# An antibody Fv against ParB

An arginine sits on a helix of ParB, a chromosome partitioning protein from Alphaproteobacteria, at a site that mixes charged side chains with hydrophobic ones. The structures and binding effects described here all come from computation, not experiment.

Target: MMNEVLVRLDEIYVPVKLRKTLDEAEIEKIAESVMAEEAQRPVQVRQGKGRYVLISGLNQLEAVRALGEDTIQALIVQARRT

Starting Fv: VH: QVQLVQSGAEVKKPGSSVKVSCKASGGFYLDDYISWVRQAPGQGLEWMGWIRLINDKTNYAQKFQGRVIITADESSNTAYMELNSLKSEDTAVYYCAKKDVYDDYPSLFDYHSGLDIWGQGTMVTVSS VL: DIVLTQTPLSLPVSLGDQASISCRSSQSLKYPKGDDNLHWYLQKPGQSPKLLIYKVSNRESGVPDRFSGSGSGTDFTLKISRVEAEDLGVYFCSQNKFFSPRTFGAGTKLELK

In silico complex, binder last:
Amino acid sequence: MMNEVLVRLDEIYVPVKLRKTLDEAEIEKIAESVMAEEAQRPVQVRQGKGRYVLISGLNQLEAVRALGEDTIQALIVQARRT
Amino acid sequence: QVQLVQSGAEVKKPGSSVKVSCKASGGFYLDDYISWVRQAPGQGLEWMGWIRLINDKTNYAQKFQGRVIITADESSNTAYMELNSLKSEDTAVYYCAKKDVYDDYPSLFDYHSGLDIWGQGTMVTVSS
Amino acid sequence: DIVLTQTPLSLPVSLGDQASISCRSSQSLKYPKGDDNLHWYLQKPGQSPKLLIYKVSNRESGVPDRFSGSGSGTDFTLKISRVEAEDLGVYFCSQNKFFSPRTFGAGTKLELK
Repeated sequence: MMNEVLVRLDEIYVPVKLRKTLDEAEIEKIAESVMAEEAQRPVQVRQGKGRYVLISGLNQLEAVRALGEDTIQALIVQARRT
Repeated sequence: QVQLVQSGAEVKKPGSSVKVSCKASGGFYLDDYISWVRQAPGQGLEWMGWIRLINDKTNYAQKFQGRVIITADESSNTAYMELNSLKSEDTAVYYCAKKDVYDDYPSLFDYHSGLDIWGQGTMVTVSS
Repeated sequence: DIVLTQTPLSLPVSLGDQASISCRSSQSLKYPKGDDNLHWYLQKPGQSPKLLIYKVSNRESGVPDRFSGSGSGTDFTLKISRVEAEDLGVYFCSQNKFFSPRTFGAGTKLELK
């Protein structure tokens, strides 16, 4: 099992390419789910130089940020080599 | 700071269209949301929609869905709002507005907060 | 859509008075953490709206400290401790909960008696 850890939002870098995939309607839906205390999937990050780098879960990240949270559950994954 | 400069006043006939431009003097940032807000004479403010410049995605207020088209041209640092099928009740001042967004930092909701930069407004008069 | 109700709609004052303007939201704007996305604008005659207060209580740069904002959830207040002539105009509250439609209150006209 990969370990879920709490990661500070300000320690997560969001690449420009990933930012283009933002879905404002999905963020609103996720934020409502968080406020209803429903279970949330962790985001995926990799260790970068000095900060984590977001791999997946941008809409989840932004929903949590919109609600004013300082941390998010994350899975730290190894960058895929291509 | 950034200034938003809008195109000049327009007089239009009912049934026609208008396209208002909004140029950013210092350019737009990648994460900018450009909102359009109108104000009929003696009335309050009414949000029409926004465009997100990084992906050109738009979100329109339901009242204007099907009549408004918001676009942007990155090469000219200009956003546009086109309103079709004009009626007399569309007589208003049309504003573009934004929050500053810094490319290097990730707080998108802070940049989607209060609208701190407004264009000077464009009066559109619809009369026969 | 979230409706913002401002009271009063007209607020006659003398210069030097304290002024208080209320904004009530039809839905809670309260987040589990962080500030509510409730903002205040001033529109002077013939001018574009100008942001005064963002996220309930944060003054925009260049806004005098006689302006203060407070509140949470559904009830918000803008106060002016000592009204000056440059403060006259129409005040709007606004919200942008998430990325969904922004809405504005109907406005409060601050005017001389």

Numbering is sequential along each chain. Binder residues carry VH or VL, and unprefixed residues belong to ParB. Each round is compared with the parent sequence, the best design so far.

## The heavy-chain loops and CDR-L1

Round 1. What follows from VH R52D/F109L?

Prediction: The pair is deleterious, and no reliable pose emerges. In the parent, VH Arg52 hydrogen-bonds to the Arg19 backbone and rests on Leu22, while VH Phe109 grazes Arg65. Aspartate cannot donate that bond and may repel nearby Glu24.

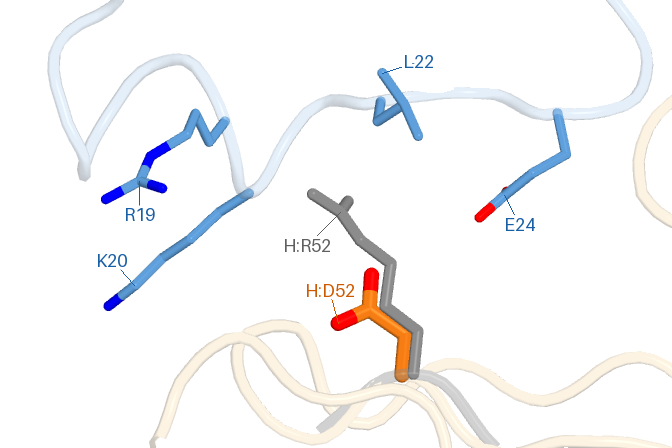
VH R52D, overlaid on the earlier pose near Arg19, Leu22 and Glu24, with the old side chain gray, the new one orange and target residues blue. The close-ups each come from a single predicted structure, whose polar contacts are dashed; the text goes by what most predictions agree on, which may be fewer bonds.

Round 2. How does VH L30I with VL G34R fare?

Prediction: It is superior by the score and becomes the parent sequence. VL Gly34 had no stable contact, whereas arginine hydrogen-bonds to the backbones of Arg65 and Ala66 and lies against Leu67 and Gly68. Carbonyls at a helix end suit a positive donor, which may outweigh looser packing by VH Ile30 on Val16 and by VL Tyr31 on Ala66 and Leu67.

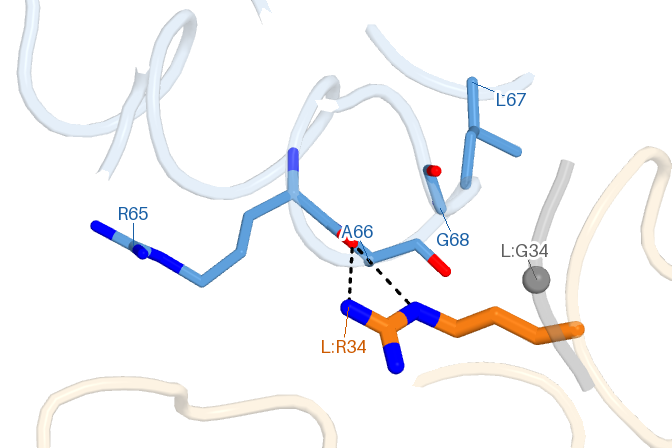
VL G34R beside Arg65, Ala66, Leu67 and Gly68.

Round 3. What about VH S107G/L108I?

Prediction: These substitutions are beneficial and are kept. VH Ile108 retains leucine's packing on Leu22 and Glu62, adding Glu24 and a backbone hydrogen bond to Glu62. Glycine gives up serine's packing on Arg65 but may let the loop settle closer.

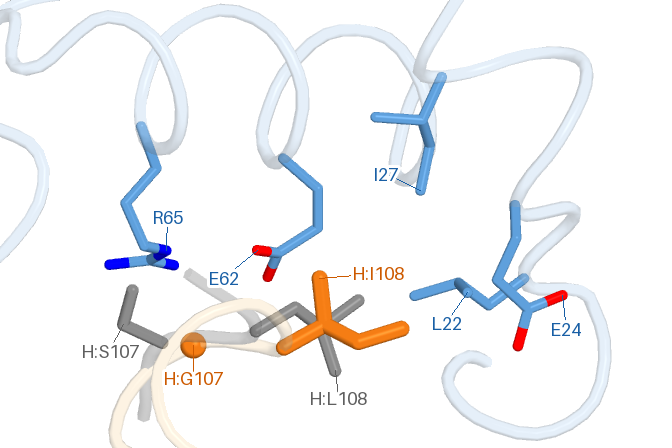
VH S107G/L108I near Leu22, Glu24, Glu62 and Arg65.

Round 4. What does VH P106Y/I108R do?

Prediction: The effect is neutral, so the parent stays. Where proline only brushed Arg65, VH Tyr106 packs on Asp10, Ile12 and Arg51 and hydrogen-bonds to the last. VH Arg108 loses isoleucine's contacts, so gain and loss may cancel.

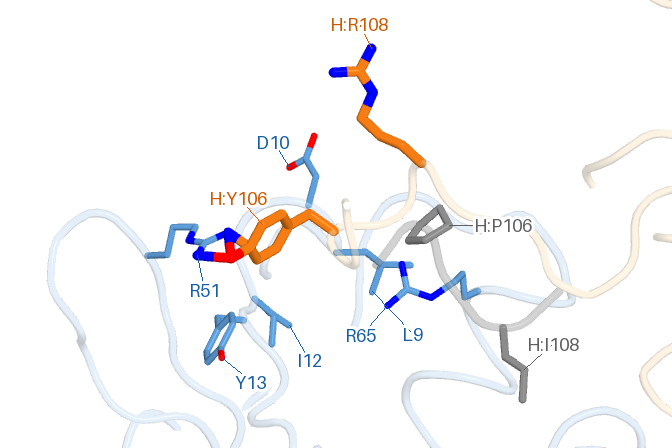
VH P106Y/I108R with Asp10, Ile12, Arg51 and Arg65, the old binder overlaid on the new pose.

Round 5. And VH Y105F with VL Y31L?

Prediction: The score is about level, and neither is adopted. VH Phe105 loses the hydroxyl's bond to Glu62 but still packs on Val14, Arg19 and Glu62, suggesting that the ring matters more. Either residue at VL 31 merely skims Ala66.

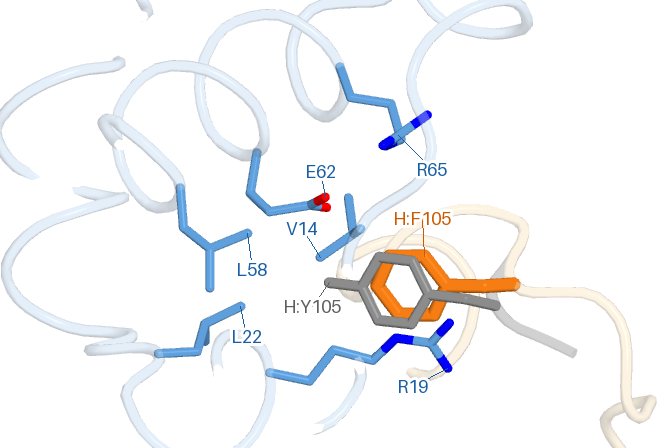
VH Y105F among Val14, Arg19 and Glu62.

Round 6. Where does VL P32G/D35P lead?

Prediction: This variant is superior by the score and replaces the parent. Glycine gives up most of proline's packing on Met35 and Leu67, and VL 35 has no stable contact before or after. VL Tyr31 now packs on Ala31, Met35 and Ala66, although VL Arg34 sheds some contacts. Moving the proline probably reshapes the loop.

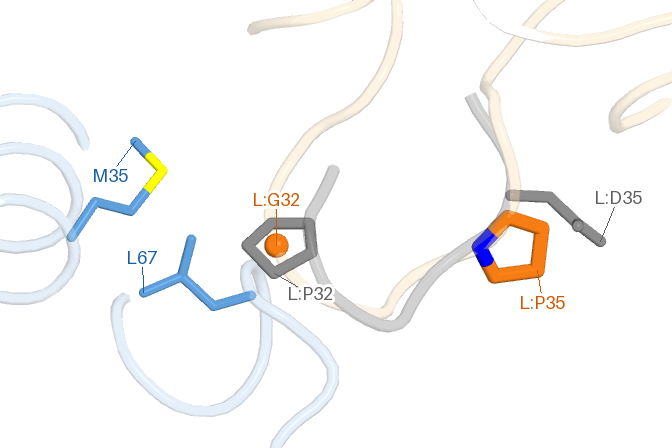
VL P32G/D35P, with Met35 and Leu67.

## Around Arg19 and Glu24

Round 7. What happens with VH D31E/R52K?

Prediction: The variant is inferior by the score and is dropped. Both salt bridges survive, VH 31 to Arg19 and VH 52 to Glu24. Lysine, however, bonds to the backbone of Leu22 instead of Arg19 and stops packing on Leu22. Charge alone seems insufficient.

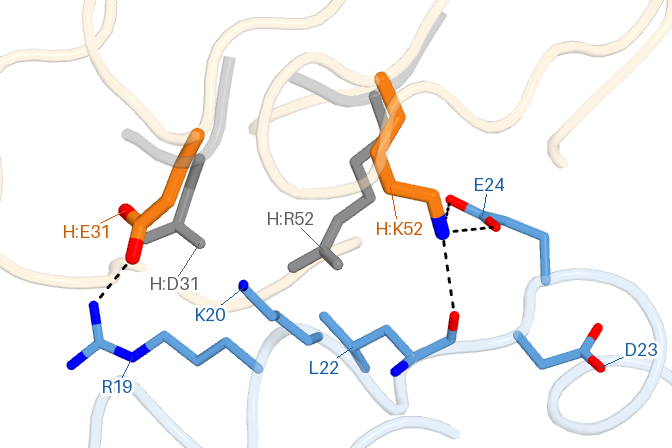
VH D31E/R52K near Arg19, Leu22 and Glu24.

Round 8. How does VH I30V/G107S compare?

Prediction: It is deleterious, leaving the parent unchanged. VH Val30 brushes Val16 but no longer Arg19. Serine restores packing on Arg65, yet VH Tyr105 leaves Val14 and Arg19, and VH Lys57 loses its salt bridge to Glu24. Serine may be displacing CDR-H3.

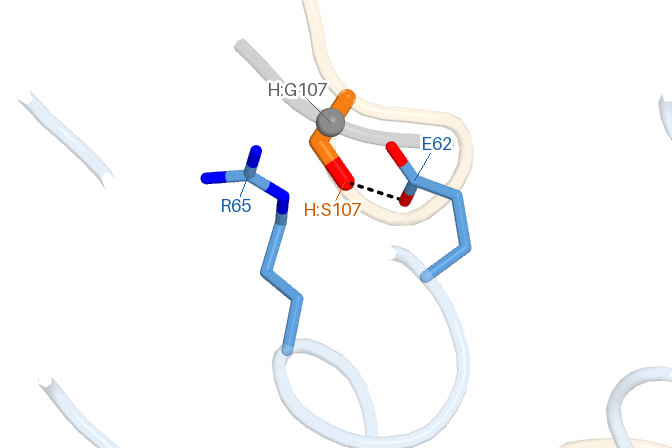
VH G107S beside Glu62 and Arg65.

Round 9. What comes of VH Y33L/R52G?

Prediction: The result is inferior by the score and is set aside. VH Tyr33 hydrogen-bonded to Glu24, while VH Arg52 engaged Arg19, Leu22 and Glu24. Neither replacement holds a contact, and VH Lys57 also releases Glu24, plausibly leaving that carboxylate short of partners.

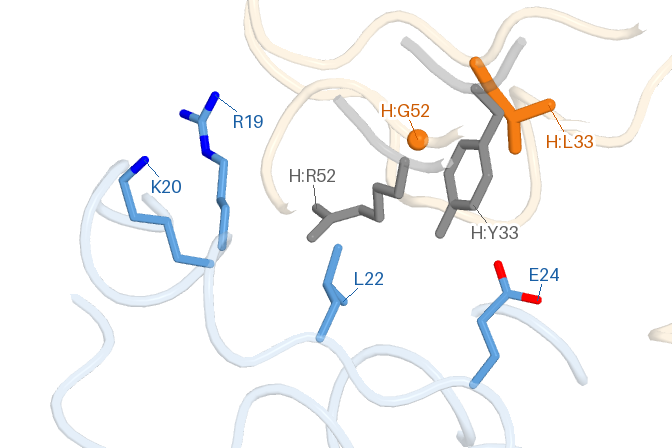
VH Y33L/R52G near Arg19, Leu22 and Glu24.

## CDR-L3 and the heavy-chain contacts

Round 10. What is the effect of VH D31N with VL F99R?

Prediction: The combination is deleterious and is not kept. Asparagine reduces the Arg19 salt bridge to a hydrogen bond. VL Arg99 pairs with Glu28 and touches Glu24 and Ala25, but abandons phenylalanine's hydrophobic contact with Ile27. Either loss could be responsible.

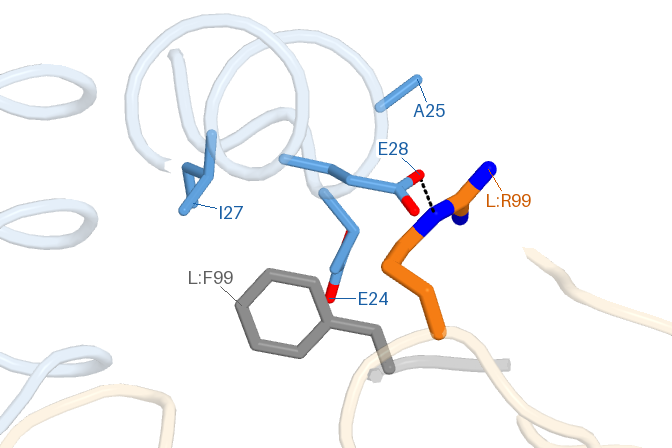
VL F99R among Glu24, Ala25, Ile27 and Glu28.

Round 11. What if VL F99R accompanies VH I54Y?

Prediction: This is far inferior by the score, and the parent stands. VL Arg99 pairs with Glu28 but leaves both Glu24 and Ile27. VH Tyr54 keeps isoleucine's packing on Arg19 and Lys20 and bonds to the Val16 backbone. Its bulk may disturb VH Asn55, which loses its bond to the Lys20 backbone.

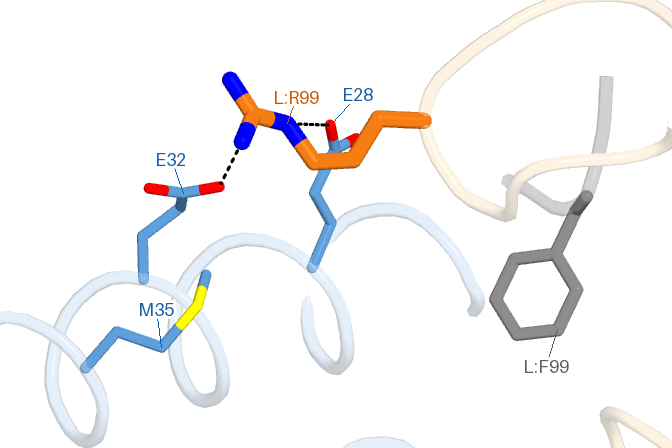
VL F99R with Glu28, Glu32 and Met35, the old binder overlaid on the new pose.

Round 12. How about VH N55D with VL F99V?

Prediction: The pair proves deleterious and is discarded. Aspartate lacks asparagine's donor for the Lys20 backbone and hardly meets that residue. VL Val99 reaches Glu24 but appears too short for Ile27.

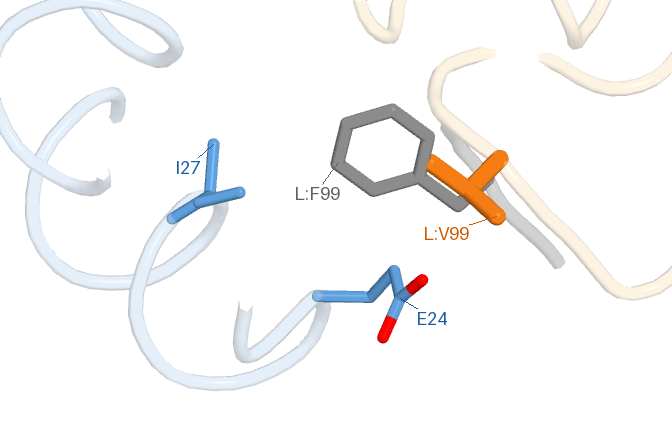
VL F99V beside Glu24 and Ile27.

## CDR-H3 and the surrounding loops

Round 13. What does VH Y102T/D104E bring?

Prediction: It is beneficial and is carried forward. VH 102 has no stable contact in either form, VH Glu104 loses aspartate's faint touch on Arg19, and VH Phe109 leaves Ala66. The contacts do not explain the gain.

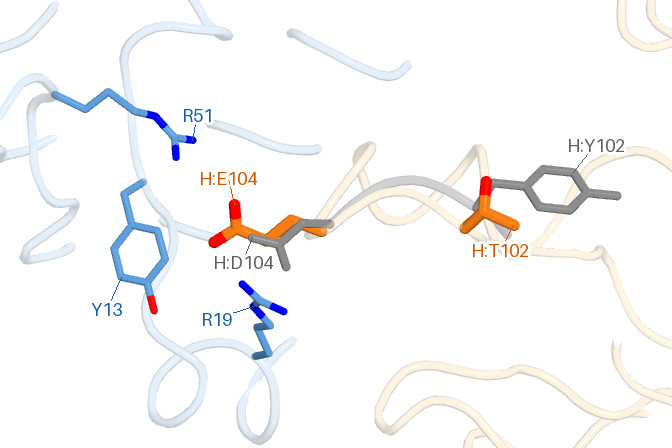
VH Y102T/D104E, with Tyr13, Arg19 and Arg51.

Round 14. What follows VH D31A with VL F99L?

Prediction: The outcome is strongly deleterious, so the parent remains. Alanine removes the Arg19 salt bridge. VL Leu99 keeps Glu24 but loses the packing on Ile27 and Glu28 and a backbone hydrogen bond to Glu28. Both changes probably contribute.

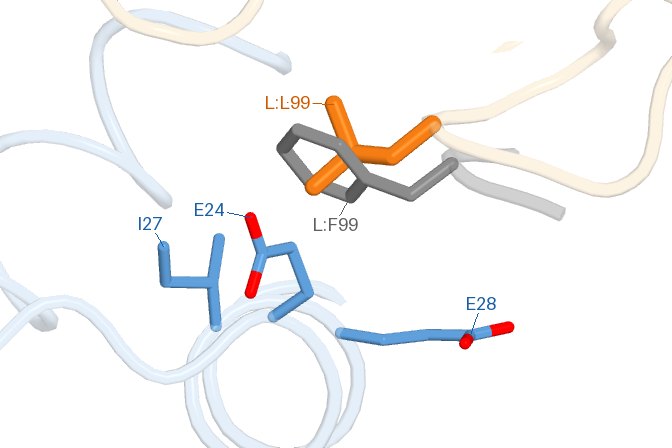
VL F99L near Glu24, Ile27 and Glu28.

Round 15. How does VH D31S/Y105F perform?

Prediction: It is inferior by the score and is not retained. Serine only grazes Arg19, while phenylalanine keeps its packing, adds Leu22 and forfeits the Glu62 bond. Since VH Y105F was part of a neutral pair in round 5, the lost salt bridge is the likelier cause.

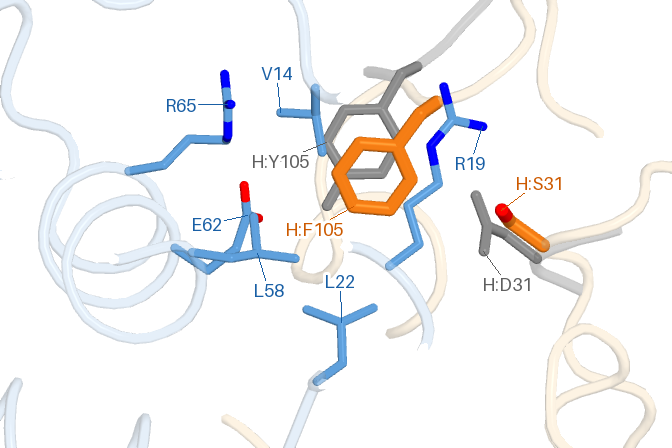
VH D31S/Y105F, with Val14, Arg19, Leu22 and Glu62.

Round 16. What results from VH I54R/G107D?

Prediction: The variant is far inferior by the score and is dropped. VH Arg54 loses Lys20 and puts positive charge beside Arg19. VH Asp107 packs on Arg65 but brings negative charge close to Glu62. Repulsion at both places is a plausible reason.

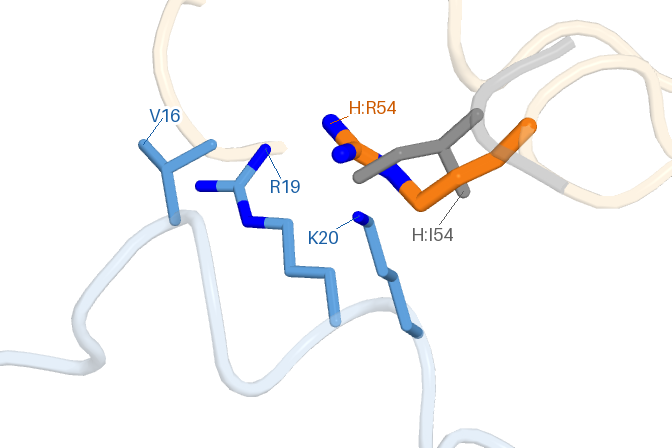
VH I54R beside Val16, Arg19 and Lys20.

Round 17. And VH N55T with VL R34E?

Prediction: These are strongly deleterious, and the parent is retained. Threonine packs on Lys20 without asparagine's hydrogen bond. VL Glu34 keeps the main-chain bond to Leu67 and touches Gly68, but loses the bond to the Ala66 backbone. A negative charge likely suits this helix end poorly.

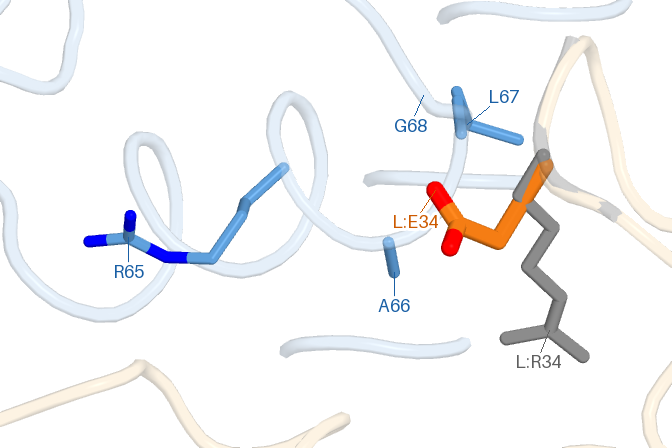
VL R34E near Arg65, Ala66, Leu67 and Gly68.

## What the site asks of a binder

The best design comes from round 13 and carries VH L30I/Y102T/D104E/S107G/L108I and VL P32G/G34R/D35P. It is far superior to the start by the score, with a moderately confident modelled interface.

Final Fv: VH: QVQLVQSGAEVKKPGSSVKVSCKASGGFYIDDYISWVRQAPGQGLEWMGWIRLINDKTNYAQKFQGRVIITADESSNTAYMELNSLKSEDTAVYYCAKKDVTDEYPGIFDYHSGLDIWGQGTMVTVSS VL: DIVLTQTPLSLPVSLGDQASISCRSSQSLKYGKRPDNLHWYLQKPGQSPKLLIYKVSNRESGVPDRFSGSGSGTDFTLKISRVEAEDLGVYFCSQNKFFSPRTFGAGTKLELK

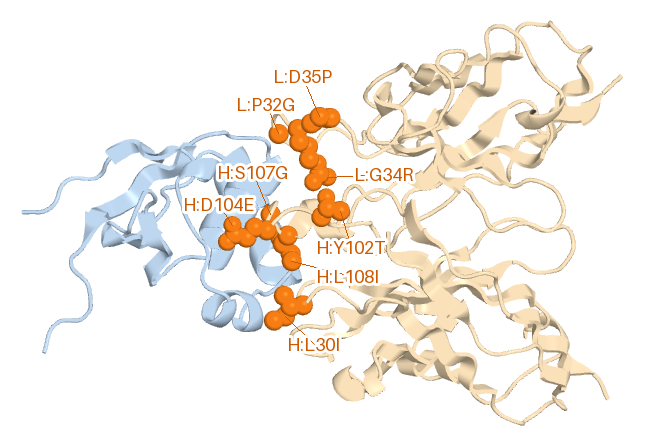
The final complex, with ParB pale blue, the binder pale orange and side chains that differ from the start as orange spheres.

Because substitutions came in pairs, single-position preferences are inferences. Around Arg19 and Lys20, the predictions favor aspartate at VH 31 for the salt bridge, compact hydrophobic isoleucine at VH 54, and backbone hydrogen bonds from VH Arg52 and VH Asn55. Glu24 is held by VH Tyr33, VH Trp50 and VH Lys57.

Near Glu62, they favor an aromatic ring at VH 105, glycine at VH 107 and isoleucine at VH 108. The light chain does best with VL Phe99 on Ile27, arginine at VL 34 by the helix end, and a glycine- and proline-shaped loop that lays VL Tyr31 on Met35, while VL Lys33 pairs with Glu69.

The predictions argue against removing the charge at VH 31, replacing VH Arg52 or VL Phe99, stripping away hydrogen bonds to the target's backbone, and placing like charges beside Arg19 or Glu62.